Scientist: The target is the iron-sulfur cluster assembly protein CyaY from Albidiferax ferrireducens.

Target sequence: MNDLEFMDRAENLLKAVETSCDRINDQTLADIDSQRVGSMVTLVFSNKSQIVINLQKPLHEIWLAAKSGGYHYKFDNKQWLDTKGQGEFFANLSRCASEQAGCPLVLNS

Starting minibinder sequence: SDEAEFARRLKKAVAEALASGKKQVFTFRAKDAKEPSTITVTPLKDELLVTVRDAKGREFTSSAPKEVDLDDLPAMMWAGYLNLQQ

The two are predicted to dock like this:
């Protein structure tokens, strides 16, 4: 994967996160504040905890910092997979967001 | 700002850990925090391990490879620091 393909796919991921938060806010009481600065999206939950999602262009990775820890993802031709084998990005993001919101949430592509 | 000072301290510690090959440690306290936190940068074989530990012993840890520009590492560790304050 070259840099242009990485940036395109990573941008689609960030937009999907933002769109998922808008849907969640329309459909639930979770009230997630999504903030975008360049290649970084920050989610702020009502309890003031955060999830930060950022790009690492030299590595072609997506980095996720949640209350549970820091995670790194690479694209495998279909989806973003954890570099240590811990699953798919949106499944893990949904788990972290659900924990920090205190209710079941789904974020998806 | 507290975030900018945290980033400055962390970048310095990362540079020193890479240059020396030795663990670097500093304390940091945001203006509204009651107690300082301890930040540790540990150079390992292929990566840097960065840990924030609060006064209650709770930790946030992430790693970064040594060979890339780590401009985003401070933002990630700052999010970890803030999450420990909750």
């Amino acid at each position: 994967m070259n840099d242009l393909e990485f940036m395109d796919r990573a941008e689609n991921l960030l937009k999907a996160v933002e769109t998922s938060c808008d849907r969640i806010n329309d459909q639930t009481l979770a009230d997630i504040d999504s903030q975008r600065v360049g290649s970084m999206v920050t989610l702020v939950f009502s309890n003031k905890s955060q999830i930060v999602i950022n790009l690492q262009k030299p590595l072609h990775e997506i980095w996720l910092a949640a209350k549970s820890g820091g995670y790194h993802y690479k694209f495998d031709n279909k989806q973003w997979l954890d570099t240590k084998g811990q699953g798919e990005f949106f499944a893990n993001l949904s788990r972290c967001a659900s924990e920090q919101a205190g209710c079941p949430l789904v974020l998806n592509s | 700002s507290d975030e900018a000072e945290f980033a400055r301290r962390l970048k310095k510690a990362v540079a020193e850990a890479l240059a020396s090959g030795k663990k670097q440690v500093f304390t940091f306290r945001a203006k509204d925090a009651k107690e300082p936190s301890t930040i540790t940068v540990t150079p390992l074989k292929d990566e840097l391990l960065v840990t924030v530990r609060d006064a209650k012993g709770r930790e946030f840890t992430s790693s970064a490879p040594k060979e890339v520009d780590l401009d985003d590492l401070p933002a990630m560790m700052w999010a970890g620091y803030l999450n420990l304050q909750q």

Colleague: All the structures and outcomes here are computed predictions, judged at the binding interface, not measurements.

Scientist: What is the expected binding outcome of P65L in the binder?

Colleague: Probably diminished binding, so the starting design remains our template. The binder's Pro65 sits in a loop, resting against the target's Leu59 and Trp63. With leucine, the binder cannot be placed reliably. Proline's rigid ring may hold this loop in a shape that a flexible side chain cannot maintain.

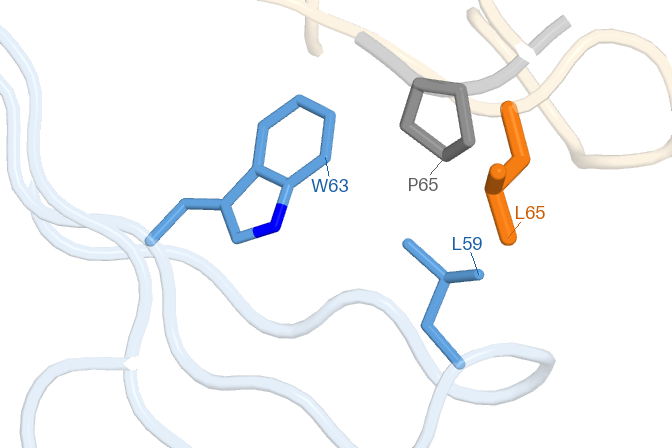
P65L beside the target's Leu59 and Trp63, with the old side chain gray, the new one orange and target residues blue. Each close-up shows one of several predicted models, with close polar atoms joined by dashes; only those that persist from model to model count as bonds in the text.

Scientist: Say what S62N does to the interaction with the target.

Colleague: It is predicted to tighten the interaction, and this design becomes the template. Ser62, on the binder's fourth strand, only grazes the target's His72, whereas asparagine hydrogen-bonds to it. The longer side chain probably brings a polar group within reach of the histidine.

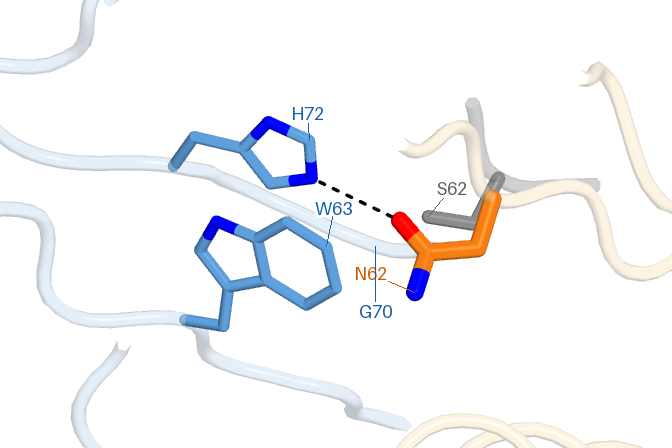
S62N with the target's Trp63, Gly70 and His72.

Scientist: If we swap in D72I, does the binder hold onto the target any differently?

Colleague: Yes, its predicted hold weakens, so the template stays. Asp72, in the binder's second helix, touches the target's Met40 and hydrogen-bonds to its Asn54. Isoleucine lies against the target's Asn54 and Gln56, but its side chain cannot hydrogen-bond. Leaving that asparagine without a polar partner may be the cost.

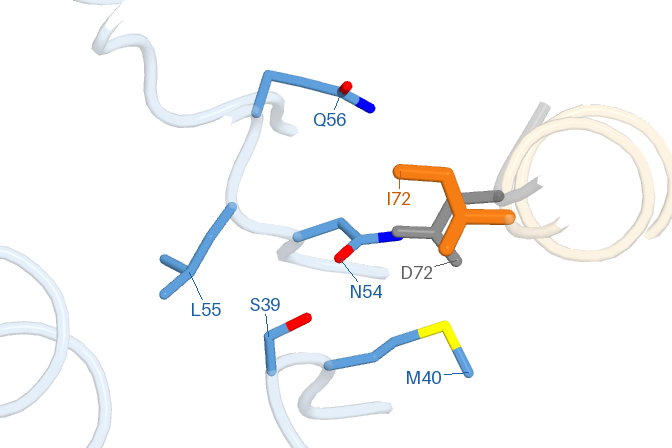
D72I with the target's Met40, Asn54 and Gln56.

Scientist: Does A79Y undermine what the template already does well?

Colleague: No, it is expected to keep pace, though it is not carried forward. Ala79, in the binder's second helix, meets the target's Val52, and tyrosine reaches its Gln50 as well. Other contacts come and go, including a new salt bridge from the binder's Glu47 to the target's Lys84. There seems to be room for a ring, but no net reward.

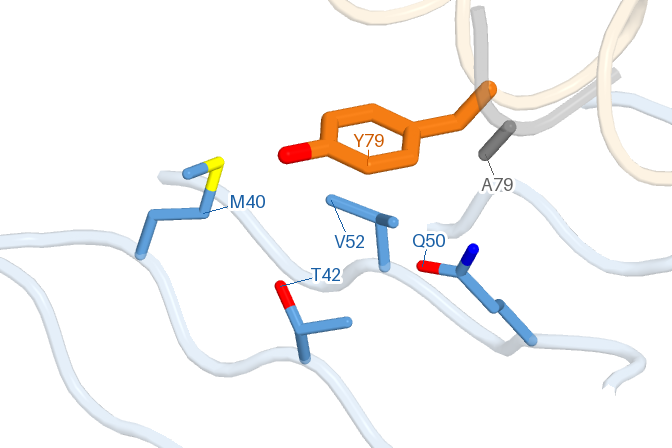
A79Y with the target's Gln50 and Val52.

Scientist: Does A64W disrupt the binder's association with the target?

Colleague: Yes, the modelled association suffers, and we keep alanine. On the binder's fourth strand, Ala64 brushes the target's Trp63; tryptophan instead skims its Asn54, and the binder shifts. New contacts form with the target's Gln56 and Pro58, but the binder's Phe60 leaves the target's Gly69 and Gly70, and the bond to its His72 breaks. The bulky ring probably cannot fit the original arrangement.

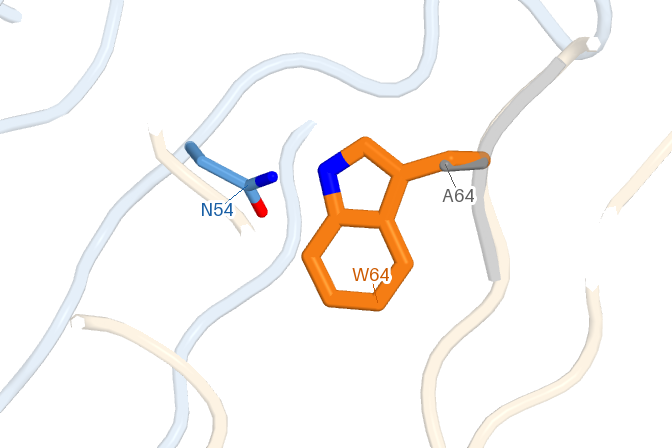
A64W near the target's Asn54, with the old binder laid onto the new pose.

Scientist: What binding outcome should we expect from N83A?

Colleague: Probably greatly diminished binding, so the template is unchanged. Asn83, late in the binder's second helix, nestles against the target's Ser49 and Lys67 and hydrogen-bonds to the backbone of its Gln50. The alanine design has no dependable placement to inspect, but a methyl group is plausibly too small to fill this site.

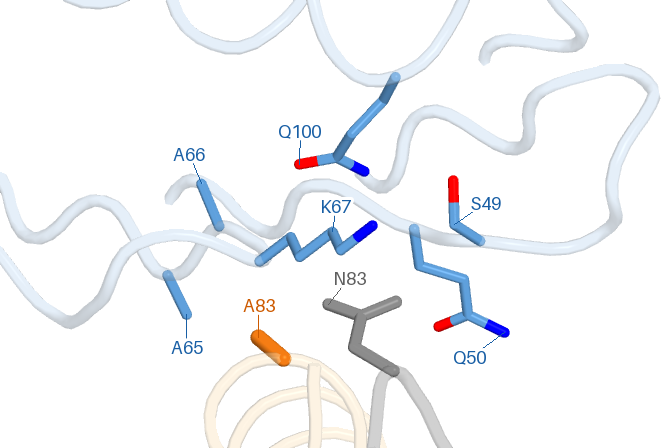
N83A with the target's Ser49, Gln50 and Lys67.

Scientist: Tell me what F60Y does to the interaction.

Colleague: It loosens the predicted interaction, and phenylalanine stays. Phe60, on the binder's fourth strand, covers the target's Ala65, Gly69 and Gly70; tyrosine retains only Gly69. Glycines let a ring lie close to the backbone, and the added hydroxyl may spoil that fit. Contacts gained elsewhere with the target's His72 and Trp63 apparently do not compensate.

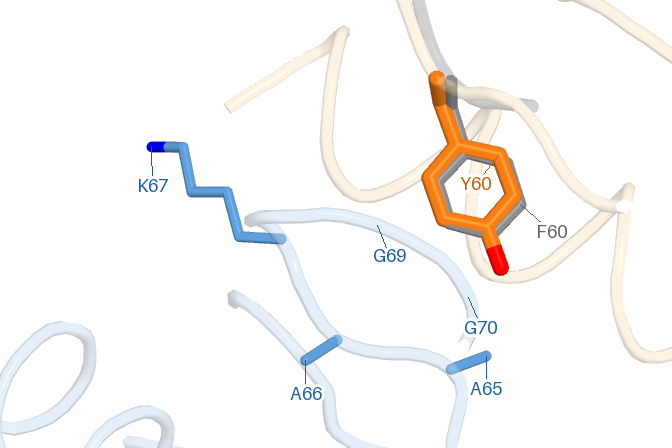
F60Y with the target's Ala65, Gly69 and Gly70.

Scientist: If we swap in D72W, does the binder hold on any differently?

Colleague: Yes, it is predicted to hold less well, and the design is set aside. Tryptophan touches the target's Met40 and Asn54, but the aspartate's hydrogen bond is gone, and the binder's Phe60 and Met76 lose some packing. As with isoleucine, nonpolar contact alone seems a poor replacement for a polar partner to the target's Asn54.

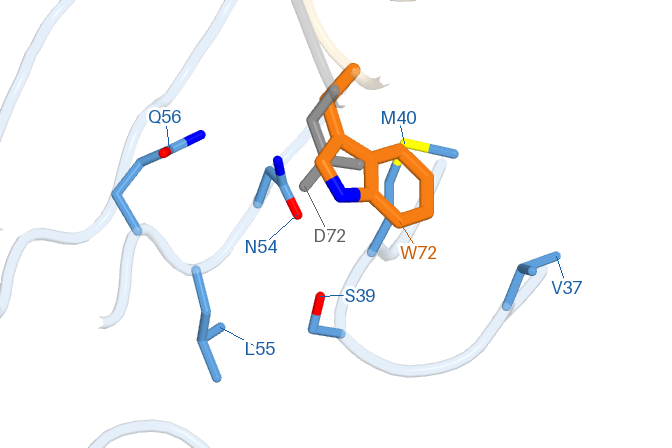
D72W with the target's Met40 and Asn54.

Scientist: Does S63L undermine the template's strengths?

Colleague: No, it keeps pace in the predictions, without replacing the template. Ser63, on the binder's fourth strand, makes only glancing contact with the target's Trp63 and His72. Leucine hydrogen-bonds to that histidine through the backbone, which needs no particular side chain. The binder's Glu47 gains a salt bridge to the target's Lys84, while contact between the binder's Met76 and the target's Val52 fades, perhaps an even trade.

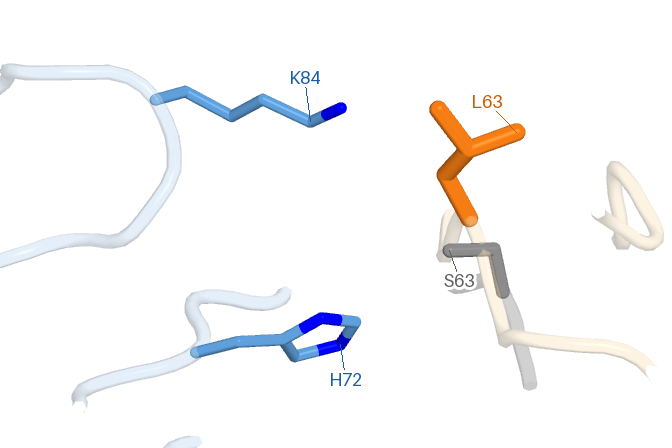
S63L with the target's His72 and Lys84.

Scientist: Do D72I, P74A and M76Q together disrupt the association?

Colleague: No, the computed association is strongly promoted, and all of them enter the template. They lie in the binder's second helix. Met76 rested against the target's Val52, Trp63, Leu64 and Ala65. Glutamine keeps part of that packing and hydrogen-bonds to the target's Asn54 and the backbone of its Val52, Trp63 and Ala65. An amide both donates and accepts hydrogen bonds, which suits exposed strand backbone.

The binder's Ile72 gives up the aspartate's bond and lies along the target's Asn54, Leu55 and Gln56, while position 74 makes no lasting contact before or after. The binder's Ser63 and Asp69 gain backbone bonds to the target's His72 and Gln56, respectively, and the binder's Leu73 meets the target's Trp63. Perhaps isoleucine is now acceptable because glutamine partners the target's Asn54, but no single substitution can take the credit.

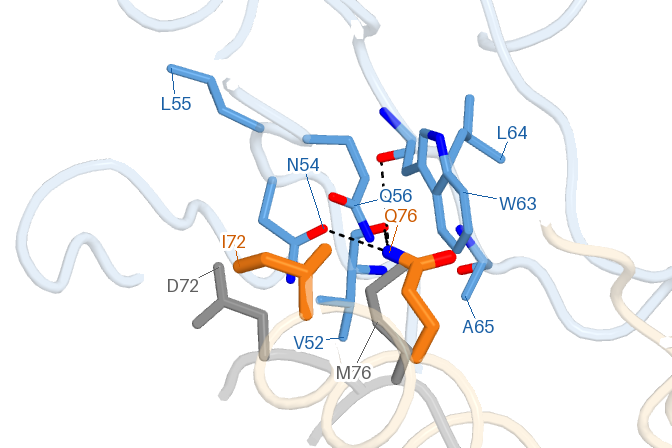
M76Q and D72I with the target's Val52, Asn54, Gln56, Trp63 and Ala65.

Scientist: What is the expected binding outcome of E47D?

Colleague: Probably much weaker binding, so glutamate stays. In this template, the binder's loop residue Glu47 forms a salt bridge with the target's Lys84. Aspartate has the same charge but makes no consistent contact, presumably because it is a carbon shorter. Backbone bonds to the target's Gly70 and Gln56 also disappear, so the cost may extend beyond the salt bridge.

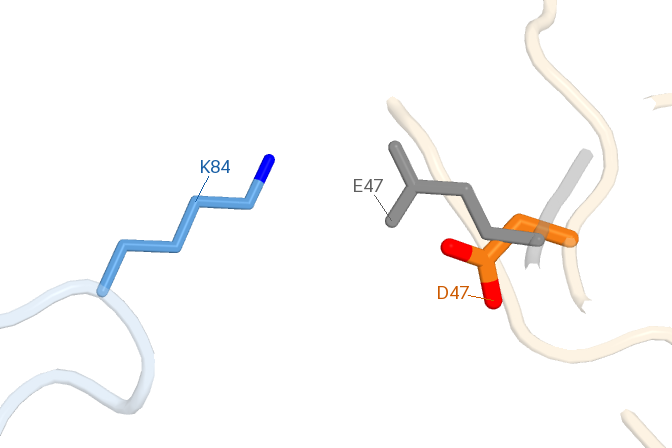
E47D with the target's Lys84.

Scientist: Say what D46E does to the interaction.

Colleague: Nothing notable; the predicted interaction holds, and we keep the template. Neither aspartate nor glutamate at this binder loop position engages the target steadily, which may be why length matters little here. Elsewhere, some packing is gained and some backbone bonding lost.

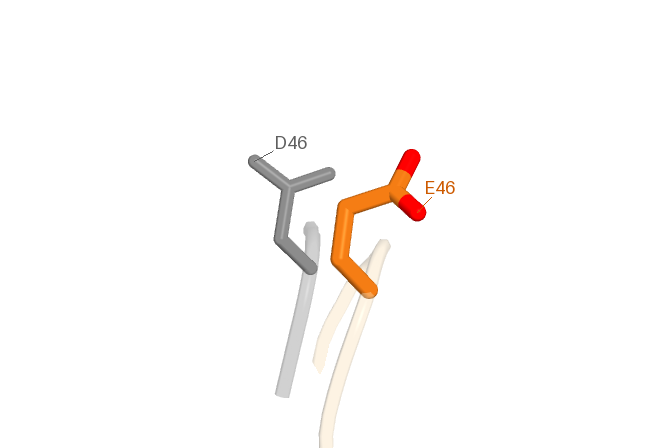
D46E, with no target residue close enough to be drawn.

Scientist: If we swap in V68A, does the binder hold onto the target any differently?

Colleague: Yes, it is predicted to hold on far better, and this becomes the template. Valine and alanine in this binder loop both touch the target's Trp63, and the binder's Ala64 actually loses contact with that tryptophan. The contacts do not explain the gain. A smaller side chain might let the loop settle more comfortably, but that is conjecture.

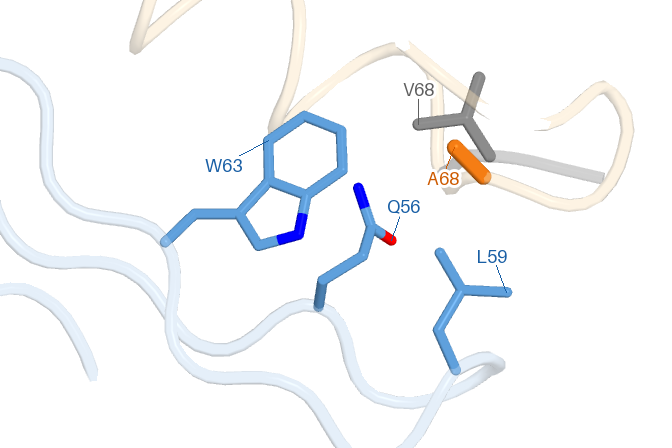
V68A with the target's Gln56, Leu59 and Trp63.

Scientist: Does D69Y undermine what the template does well?

Colleague: Yes, it undermines the predicted binding and is dropped. In this binder loop, tyrosine preserves aspartate's backbone bond to the target's Gln56 and its contact with the target's Pro58. Farther away, the binder's Gln76 loses its bond to the backbone of the target's Trp63, and the binder's Asn83 leaves the target's Ser49. The harm may therefore be indirect.

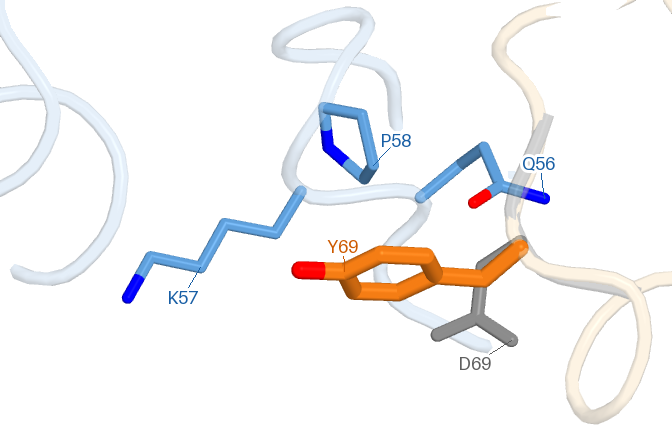
D69Y with the target's Gln56, Lys57 and Pro58.

Scientist: Does S63K disrupt the binder's association with the target?

Colleague: No, the modelled association is essentially unaffected, and serine stays. The backbone bond from the binder's Ser63 to the target's His72 gives way to faint contact with that histidine and the target's Lys84. Meanwhile, the binder's Ala64 and Pro65 settle against the target's Trp63. Together with the leucine design, this suggests a tolerant position.

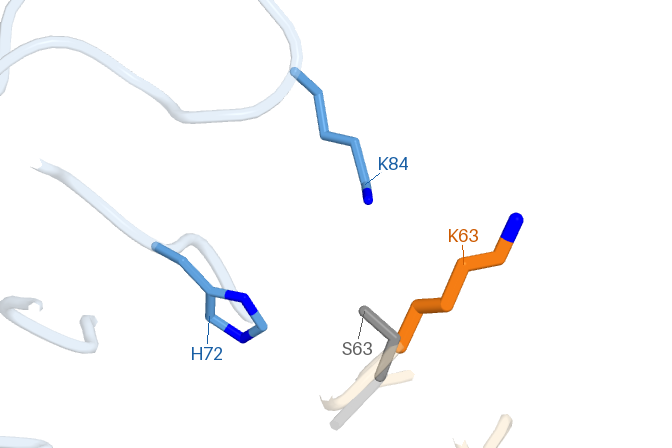
S63K with the target's His72 and Lys84.

Scientist: What binding outcome is expected for N83L?

Colleague: Probably unchanged binding, so the template keeps asparagine. Leucine loses the hydrogen bond to the backbone of the target's Gln50, yet still fits against its Ser49, Gln50 and Lys67, and adds its Ala66. Since alanine fares so poorly in an earlier template, filling this space appears to matter more than making that bond.

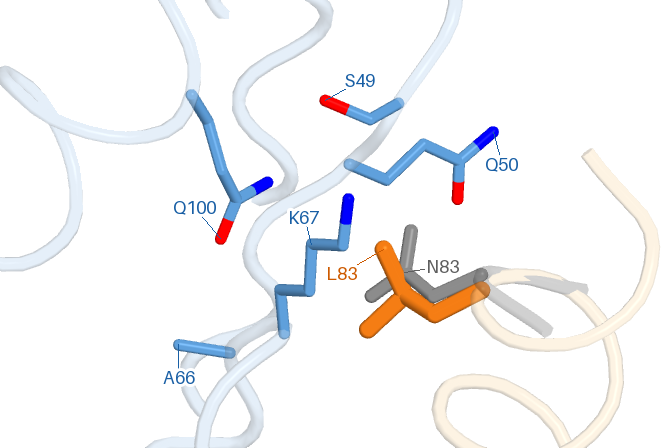
N83L with the target's Ser49, Gln50, Ala66 and Lys67.

Scientist: Say what R8E, S63M and A74E together do to the interaction.

Colleague: They are predicted to loosen it greatly, and none is kept. In the template, Arg8 in the first helix and Ala74 in the second have no stable target contact, while Ser63 makes its backbone bond to the target's His72. The new design yields no trustworthy pose, so contacts cannot explain the loss. The shift toward negative charge might disturb the binder's fold or its approach, but the blame cannot be assigned to any one substitution.

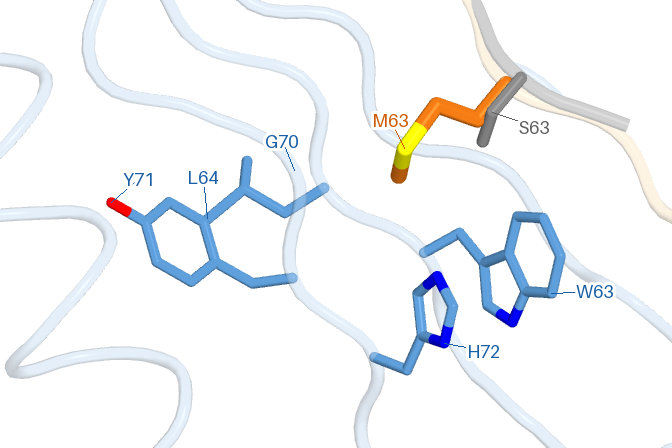
S63M near the target's Trp63, Gly70 and His72, with the old binder laid onto the new pose.

Scientist: Which design is best overall?

Colleague: The one carrying S62N, V68A, D72I, P74A and M76Q. Its predicted binding is far better than the starting design's, and its interface is modelled with confidence.

Final sequence: SDEAEFARRLKKAVAEALASGKKQVFTFRAKDAKEPSTITVTPLKDELLVTVRDAKGREFTNSAPKEADLDILAAQMWAGYLNLQQ

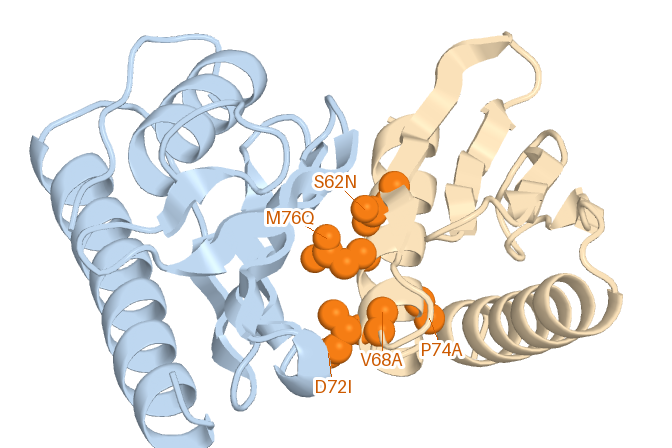
The whole final complex, with the target pale blue, the binder pale orange and side chains that differ from the start as orange spheres.

Scientist: So what does this target want from a binder?

Colleague: The predictions favor a strand and a helix that combine close packing with well-placed hydrogen bonds. On the binder's strand, that means phenylalanine at 60 over the target's Ala65, Gly69 and Gly70, asparagine at 62 reaching its His72, and backbone bonds from positions 61 and 63. In the following loop, they favor proline at 65, a small alanine at 68 and aspartate over tyrosine at 69.

On the binder's helix, they favor glutamine at 76, bonding to the target's strand backbone and Asn54, in combination with isoleucine at 72 and alanine at 74. Position 83 seems to need enough bulk to fill the site by the target's Ser49, Gln50 and Lys67, and asparagine or leucine will do. Glutamate is preferred at binder loop position 47, although its salt bridge is not a steady feature of the final interface. Binder positions 46, 63 and 79 tolerate the single substitutions tried, without benefit.

The predictions argue against tryptophan at binder position 64, a hydroxyl on the ring at 60, leucine at 65, shortening 47 or 83, and combining R8E, S63M and A74E. They also disfavor a hydrophobic residue at 72 when nothing else supplies a polar partner for the target's Asn54.